Substitutions in an antibody Fv against an Acinetobacter transposase

Target, Acinetobacter transposase (residues unprefixed): MSKRHILKEVNAKSMCGMEIVVEQIFENTLEKNLTSAEIEQNWLPLSKIVISDKVINLDQDNTFAHPRTGKVFKVLNS

Starting Fv (heavy chain H:, light chain L:, each numbered sequentially): VH: EVQLVQSGAEVKKPGESLKISCKGSGYKFNEPGDGWVRQMPGKGLEWMGIIDLSDSDTRYSPSFQGQVTISADKSISTAYLQWSSLKASDTAMYYCARTRNTGTSLSFWGQGTLVTVSS VL: DIQMTQSPSSLSASVGDRVTITCRASQSISNKVNWYQQKPGKAPKLLIYAASILLSGVPSRFSGSGSGTDFTLTISSLQPEDFATYYCQQFYSLPLTFGQGTKVEVK

Backbone model:
Amino acid sequence: MSKRHILKEVNAKSMCGMEIVVEQIFENTLEKNLTSAEIEQNWLPLSKIVISDKVINLDQDNTFAHPRTGKVFKVLNS
Amino acid sequence: EVQLVQSGAEVKKPGESLKISCKGSGYKFNEPGDGWVRQMPGKGLEWMGIIDLSDSDTRYSPSFQGQVTISADKSISTAYLQWSSLKASDTAMYYCARTRNTGTSLSFWGQGTLVTVSS
Amino acid sequence: DIQMTQSPSSLSASVGDRVTITCRASQSISNKVNWYQQKPGKAPKLLIYAASILLSGVPSRFSGSGSGTDFTLTISSLQPEDFATYYCQQFYSLPLTFGQGTKVEVK
């Protein structure tokens, strides 16, 4: 198995300044002979977040619409 | 840090009423749900139902529909599980668990409330 | 209702063993399976979301796979703290249902 995924908490902010916490999917490609420290350093964000038991794709601006309210948020970090 | 604290263990007789609580603190998430899970002595986990703390929308497992009441007081971040008339077969550990956002995946769990119902 | 059948019901293993636990759904459920760990006297802990995605802080020796009806949880090298009961749980449709559990015991 060459790819692994974890959920990490990320902050997201709306145009009006409302902040929420959602989870972003991060990916790691496990290569042979990696140390535990090297594995930890290889987590890269995918353009996918999880909210309300749904995987939602982020737009190219790192934004999504909240599935219940339609309010647009931008993920603040990578 | 999210913490769920459940009310203490209960020893009851058949026919008595009971309401147990689950108080949450430390939430970073906007719309948590509170689920209840039963575990009878030596047995596995059983999903009883869930309440959305934002709007009180409540869903029950068919096995528990009409047998218990799930409710919440959003102002104090507390959910409740309630019986109007306990049976000996209600003897179990009861866990509250909460979602990170509206949904059904149970990310945070309370310590459990042991309910013992015997004559 | 969707039934989740775990296999085996229990197993004995030694520290360092590779452990595989399976879970079968009574209908196709995409990847909508979570895995939980429960140690004696403790509340369950969510390990894996949606078949294969680890929760932050879960050791990388845990992995999950599967789609459709057949799902697996794997511990690549069992540690002393991994002796516990493991549950799968579908979240494809209500009511949510757990598998019956798999107890991993010291050999």
């Amino acid at each position: 198995m060459s790819k692994r995924h974890i959920l990490k908490e990320v902050n997201a902010k709306s145009m009006c300044g409302m902040e929420i916490v959602v989870e972003q999917i991060f990916e790691n490609t496990l290569e042979k002979n990696l140390t535990s420290a090297e594995i930890e350093q290889n987590w890269l964000p995918l353009s996918k977040i999880v909210i309300s038991d749904k995987v939602i794709n982020l737009d190219q601006d790192n934004t999504f619409a909240h599935p219940r309210t339609g309010k647009v948020f931008k993920v603040l970090n990578s | 840090e999210v913490q769920l604290v459940q009310s203490g263990a209960e020893v009851k007789k058949p026919g008595e009423s009971l309401k147990i609580s689950c108080k949450g603190s430390g939430y970073k998430f906007n719309e948590p749900g509170d689920g209840w899970v039963r575990q009878m002595p030596g047995k596995g986990l059983e999903w009883m139902g869930i309440i959305d703390l934002s709007d009180s929308d409540t869903r029950y497992s068919p096995s528990f529909q009409g047998q218990v009441t799930i409710s919440a007081d959003k102002s104090i971040s507390t959910a409740y599980l309630q019986w109007s008339s306990l049976k000996a077969s209600d003897t179990a550990m009861y866990y509250c668990a909460r979602t990170r956002n509206t949904g059904t995946s149970l990310s945070f769990w309370g310590q459990g409330t042991l309910v013992t119902v015997s004559s | 209702d969707i039934q989740m059948t775990q296999s085996p019901s229990s197993l004995s293993a030694s520290v360092g063993d590779r452990v595989t636990i399976t879970c079968r759904a009574s209908q196709s459920i995409s990847n909508k399976v979570n895995w939980y760990q429960q140690k004696p006297g403790k509340a369950p802990k969510l390990l894996i979301y949606a078949a294969s995605i680890l929760l932050s802080g879960v050791p990388s020796r845990f992995s999950g796979s599967g789609s459709g009806t057949d799902f697996t949880l794997t511990i690549s090298s069992l540690q002393p703290e991994d002796f516990a009961t493991y549950y799968c749980q579908q979240f494809y449709s209500l009511p949510l249902t757990f598998g019956q559990g798999t107890k991993v015991e010291v050999k």

Every structure here is predicted, and every verdict on binding is computed from those models rather than measured.

What do H:Gly103→Pro and H:Thr104→Ser do in CDR-H3?

Result: They are predicted to destabilize the complex, so the starting design remains the incumbent, the best so far. Serine keeps one of threonine's hydrogen bonds to Asp53 but loses the backbone bond. Proline rests against Asp53, while H:Thr102 releases Ser52 and Arg68, suggesting a distorted loop.

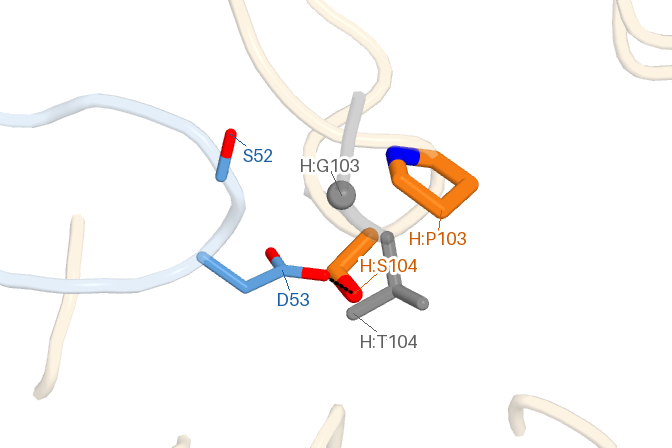
H:Gly103→Pro and H:Thr104→Ser beside Ser52 and Asp53, with old side chains gray, new ones orange and target residues blue. Here and below, any dashes link polar atoms that lie close in one sampled model; a bond that most other predictions lack is treated as absent in the text.

How does H:Phe29→Leu in CDR-H1 fare with H:Asn101→Trp in CDR-H3?

Result: Strong destabilization is predicted. The original residues touch Glu9 and Val21, and Ile51, respectively. The variant cannot be placed reliably, so contacts cannot explain the loss.

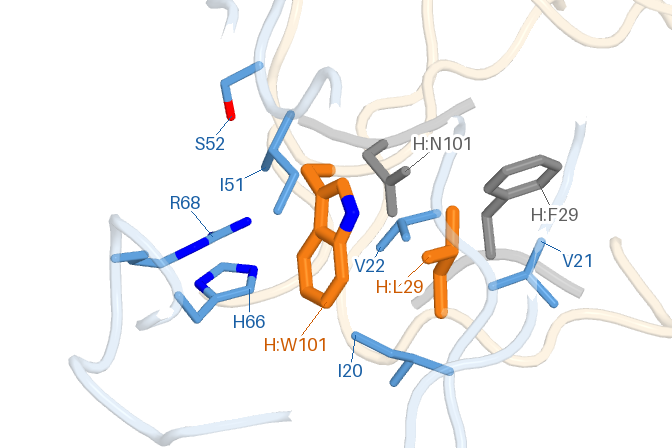
H:Phe29→Leu and H:Asn101→Trp with Val21 and Ile51.

What if H:Asn101→Val accompanies L:Leu54→Ile in CDR-L2?

Result: This pair is also predicted to destabilize the complex greatly. In the incumbent, L:Leu54 pairs its backbone with His5 and Leu7 and touches Ile6. The variant's binding position is uncertain, and neither substitution can be blamed alone.

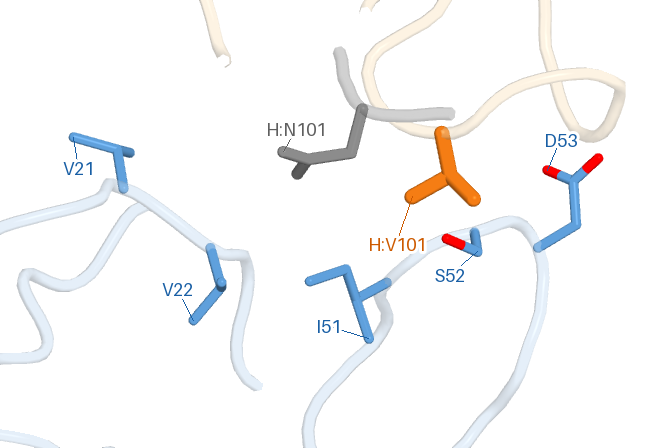
H:Asn101→Val overlaid on the incumbent's pose, near Val21 and Ile51.

What follows from L:Tyr49→Trp in the framework and L:Ile53→Tyr in CDR-L2?

Result: The variant is predicted to stabilize the complex and becomes the incumbent. Tryptophan retains Leu7 and Val50, reaches Val55 and hydrogen-bonds to Asp53, as the H:Ser105 backbone now does. L:Tyr53 keeps His5, Leu7 and Ile25 but leaves Ile6. Broader coverage of this hydrophobic patch may explain the pair's gain.

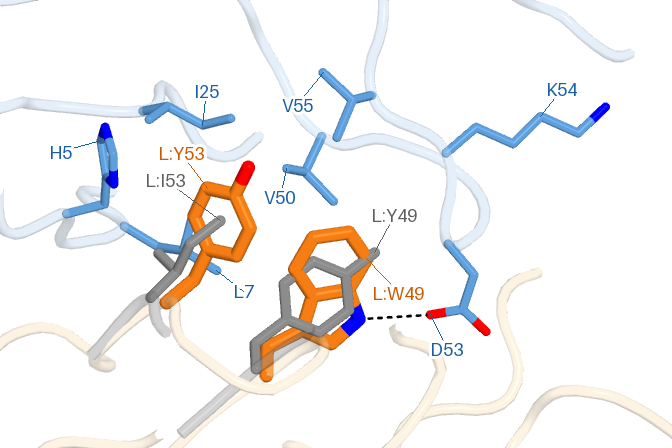
L:Tyr49→Trp and L:Ile53→Tyr with Leu7, Ile25, Val50 and Val55.

Do H:Phe29→Val and CDR-H3's H:Arg100→Lys make a difference?

Result: Predicted stability is about the same, and the incumbent stays. Lysine preserves the positive charge and the salt bridges to Glu9 and Glu23. Valine gives up phenylalanine's Val21 contact and only grazes Met18 and Glu19.

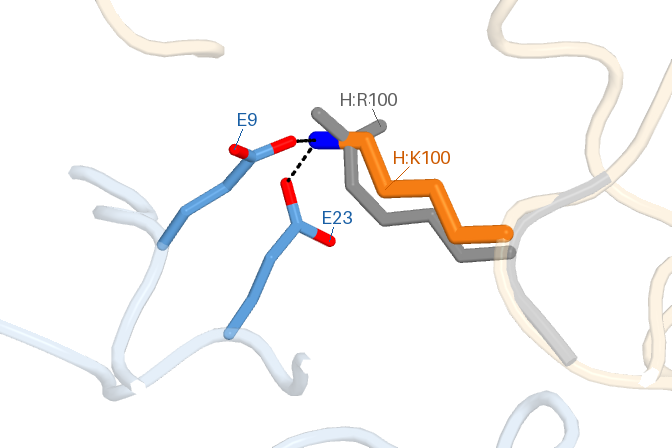
H:Arg100→Lys beside Glu9 and Glu23.

What about H:Lys28→Phe in CDR-H1 with H:Gly103→Tyr?

Result: The modelled complex is sharply destabilized. Lysine lies against Val21 and pairs backbones with it, whereas phenylalanine finds no lasting partner. Tyrosine only brushes Asp53, which loses its hydrogen bonds to H:Ser105 and L:Trp49, though it gains one to H:Thr102. Either substitution could be responsible.

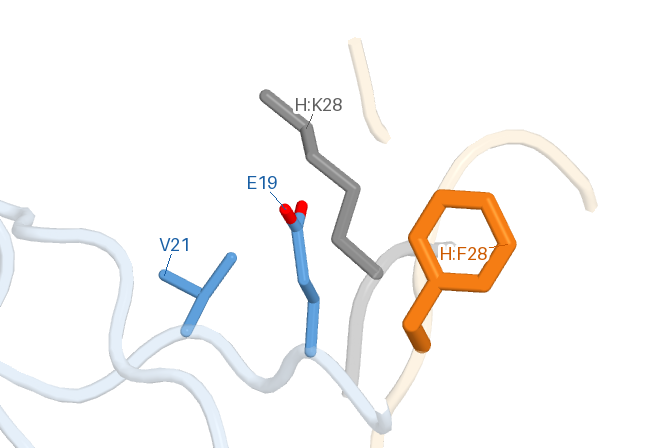
H:Lys28→Phe near Glu19 and Val21.

How does the complex respond to CDR-H3's H:Ser105→Gly with L:Tyr53→Leu?

Result: A large destabilization is predicted. Glycine removes a hydroxyl that bonds to Asp53, and leucine replaces the ring covering His5, Leu7 and Ile25. Both losses might matter, but there is no dependable model of the new contacts.

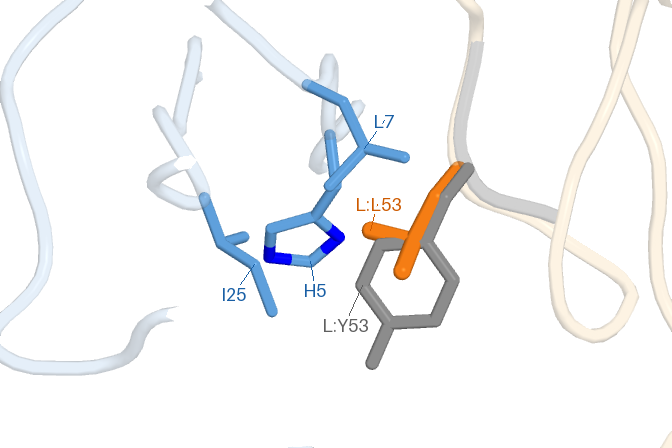
L:Tyr53→Leu with His5, Leu7 and Ile25.

What happens with H:Ser54→Gly in CDR-H2 and L:Leu54→Asp?

Result: Together they are predicted to stabilize the complex, and both are carried forward. Aspartate keeps leucine's backbone pairing and Ile6 contact while adding a salt bridge to Arg4. Nearby, L:Leu55 and L:Ser56 gain contacts with Leu7, although L:Trp49 loses its Asp53 hydrogen bond. Glycine gives up only a glancing contact with Arg68. Their separate contributions are unresolved.

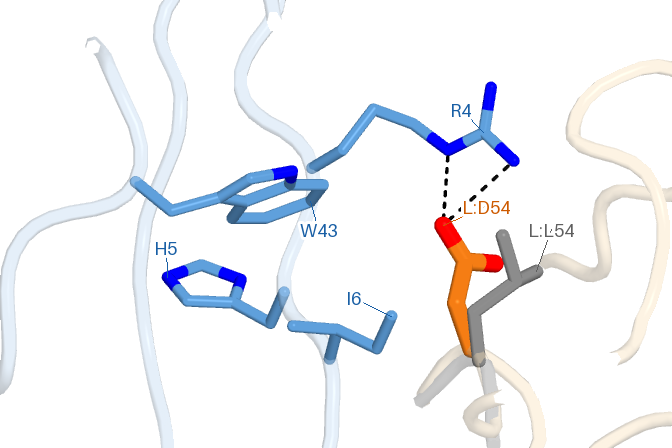
L:Leu54→Asp beside Arg4, His5 and Ile6.

What does H:Ser107→Lys do alone in CDR-H3?

Result: Predicted stabilization makes this variant the incumbent. Serine has no persistent target contact, but the longer, positive lysine forms salt bridges with Glu9 and Glu23, replacing H:Arg100 at the latter. Bringing another side chain to this acidic patch probably supplies the gain.

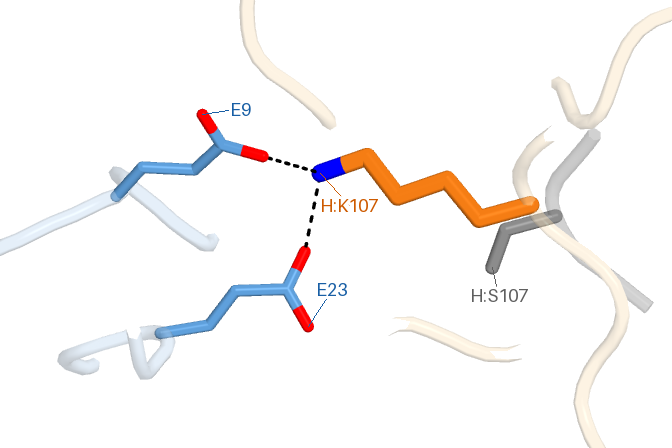
H:Ser107→Lys with Glu9 and Glu23.

What is the effect of L:Asp54→Ile?

Result: Computed stability hardly moves, so aspartate stays. Isoleucine loses the Arg4 salt bridge but retains the backbone pairing and Ile6 contact, suggesting that the charge is dispensable. This also casts suspicion on H:Asn101→Val in the earlier pair containing L:Ile54, although the background differs.

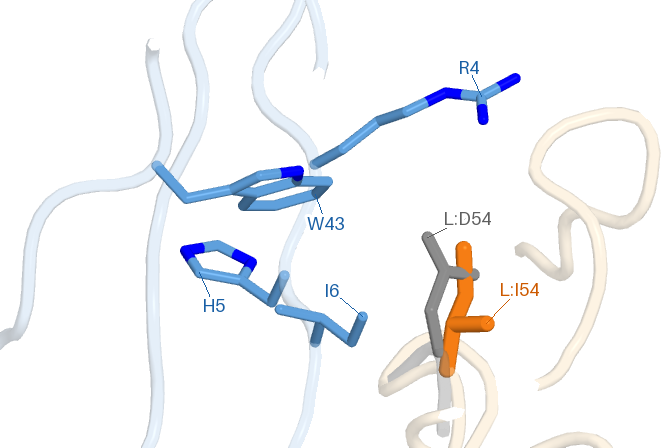
L:Asp54→Ile near Arg4, His5 and Ile6.

And L:Ser56→Ile, further along CDR-L2?

Result: The prediction is essentially unchanged, and serine is retained. Its hydrogen bonds to the Leu7 backbone give way to packing against Ile6 and Lys8, plausibly an even trade.

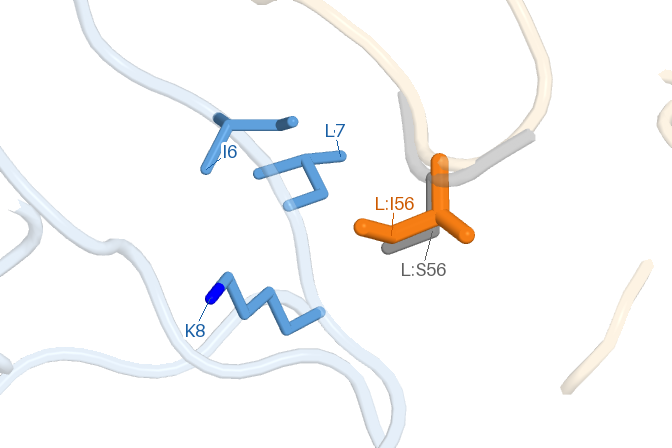
L:Ser56→Ile with Ile6, Leu7 and Lys8.

How does H:Phe29→Glu compare?

Result: It is predicted to be neutral and is not adopted. Like phenylalanine in the incumbent, glutamate touches Met18 and pairs backbones with Glu19. It exchanges packing against Glu19 for another hydrogen bond, so the ring appears unnecessary.

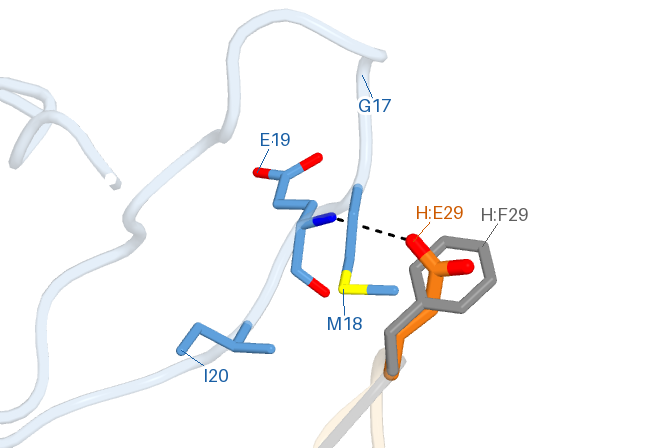
H:Phe29→Glu beside Met18 and Glu19.

What comes of combining H:Asn101→Phe and H:Lys107→His?

Result: The pair is predicted to destabilize the complex. Phenylalanine adds Ile20, Val22 and His66 to the Ile51 contact but cannot make asparagine's hydrogen bond to the Val21 backbone, and CDR-H1 loses contacts. Histidine replaces lysine's salt bridges with a hydrogen bond to Glu23. The extra packing apparently fails to repay these losses.

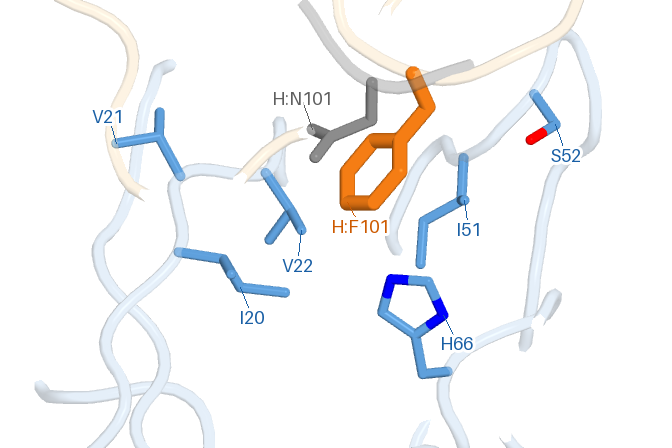
H:Asn101→Phe among Ile20, Val22, Ile51 and His66.

What if H:Gly103→Phe joins L:Phe91→Arg in CDR-L3?

Result: The model indicates severe destabilization. Arginine replaces packing against Asp53 with a salt bridge, and the H:Phe103 backbone also bonds to Asp53. However, H:Thr102 loses its Ser52 bond and CDR-H1 loses Glu19 contacts. Every variant replacing H:Gly103 fares worse, hinting that the loop needs glycine's flexibility, though none isolates it.

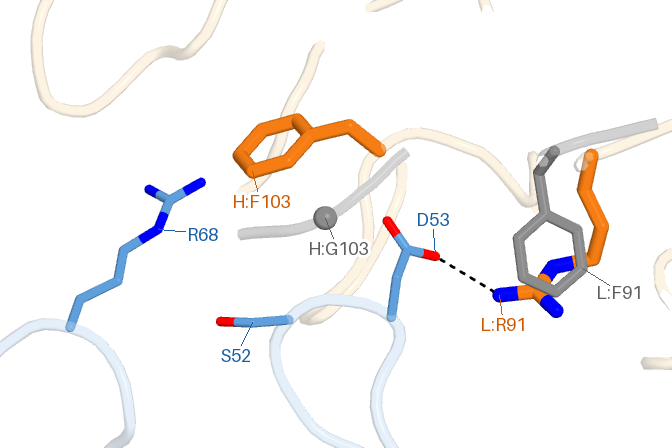
H:Gly103→Phe and L:Phe91→Arg with Ser52, Asp53 and Arg68.

How do CDR-H1's H:Glu31→Tyr and L:Trp49→Asn perform?

Result: They are expected to destabilize the complex. Tyrosine forfeits the Arg68 salt bridge, while the small asparagine keeps Leu7 but no longer reaches Val50, Asp53 or Val55. Lost charge pairing and lost coverage may both contribute.

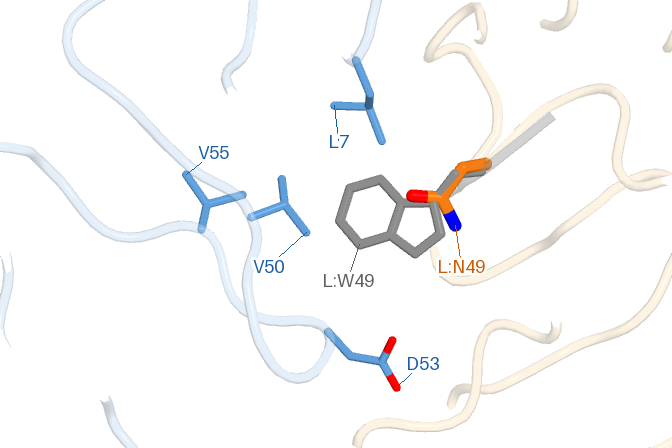
L:Trp49→Asn with Leu7, Val50, Asp53 and Val55.

What do H:Lys107→Trp and L:Asp54→Tyr do together?

Result: Predicted stability stays roughly level, leaving the incumbent in place. Both trade salt bridges for packing, tryptophan against Leu7 and Glu23, tyrosine against Arg4. The backbone pairing of L:Tyr54 survives, and H:Arg100 regains its Glu23 bridge, which may compensate.

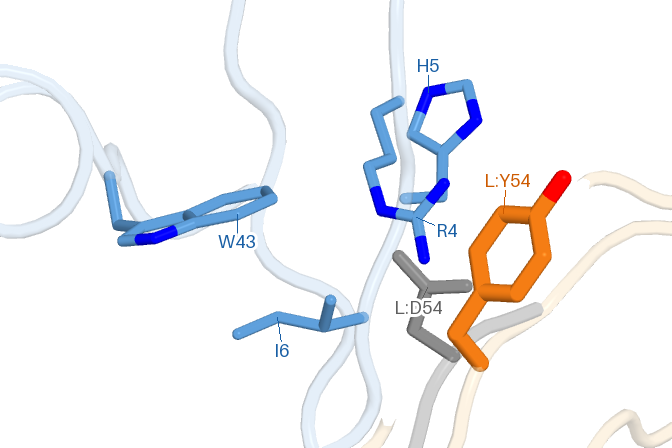
L:Asp54→Tyr beside Arg4, His5 and Ile6.

The best design carries L:Tyr49→Trp, L:Ile53→Tyr, L:Leu54→Asp, H:Ser54→Gly and H:Ser107→Lys. Its interface is confidently modelled, and its complex is predicted to be far more stable than the starting one.

Final Fv: VH: EVQLVQSGAEVKKPGESLKISCKGSGYKFNEPGDGWVRQMPGKGLEWMGIIDLGDSDTRYSPSFQGQVTISADKSISTAYLQWSSLKASDTAMYYCARTRNTGTSLKFWGQGTLVTVSS VL: DIQMTQSPSSLSASVGDRVTITCRASQSISNKVNWYQQKPGKAPKLLIWAASYDLSGVPSRFSGSGSGTDFTLTISSLQPEDFATYYCQQFYSLPLTFGQGTKVEVK

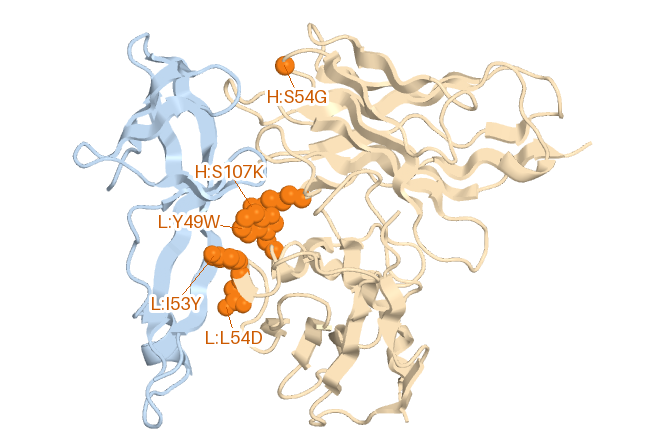
The final complex, with the target pale blue, the binder pale orange and substituted side chains as orange spheres.

The predictions favor large aromatics, L:Trp49 and L:Tyr53, over the hydrophobic surface formed by Leu7, Ile25, Val50 and Val55. At Glu9 and Glu23 they favor positive charge from H:Arg100 or a lysine in its place, supported by a long side chain such as H:Lys107, the only gain traced to a single substitution. CDR-L2 pairs its backbone with the target's strand at His5 and Leu7, and the side chains of L:Asp54, L:Ser56 and H:Phe29 tolerate change.

They also favor keeping H:Lys28 and H:Asn101 at Val21, the acidic H:Glu31 at Arg68, and L:Phe91 and the small hydroxyl-bearing H:Thr104 and H:Ser105 around Asp53, although this evidence comes from paired substitutions. With the same caution, they argue against replacing H:Gly103, making H:Asn101 hydrophobic, or shrinking L:Trp49 and L:Tyr53.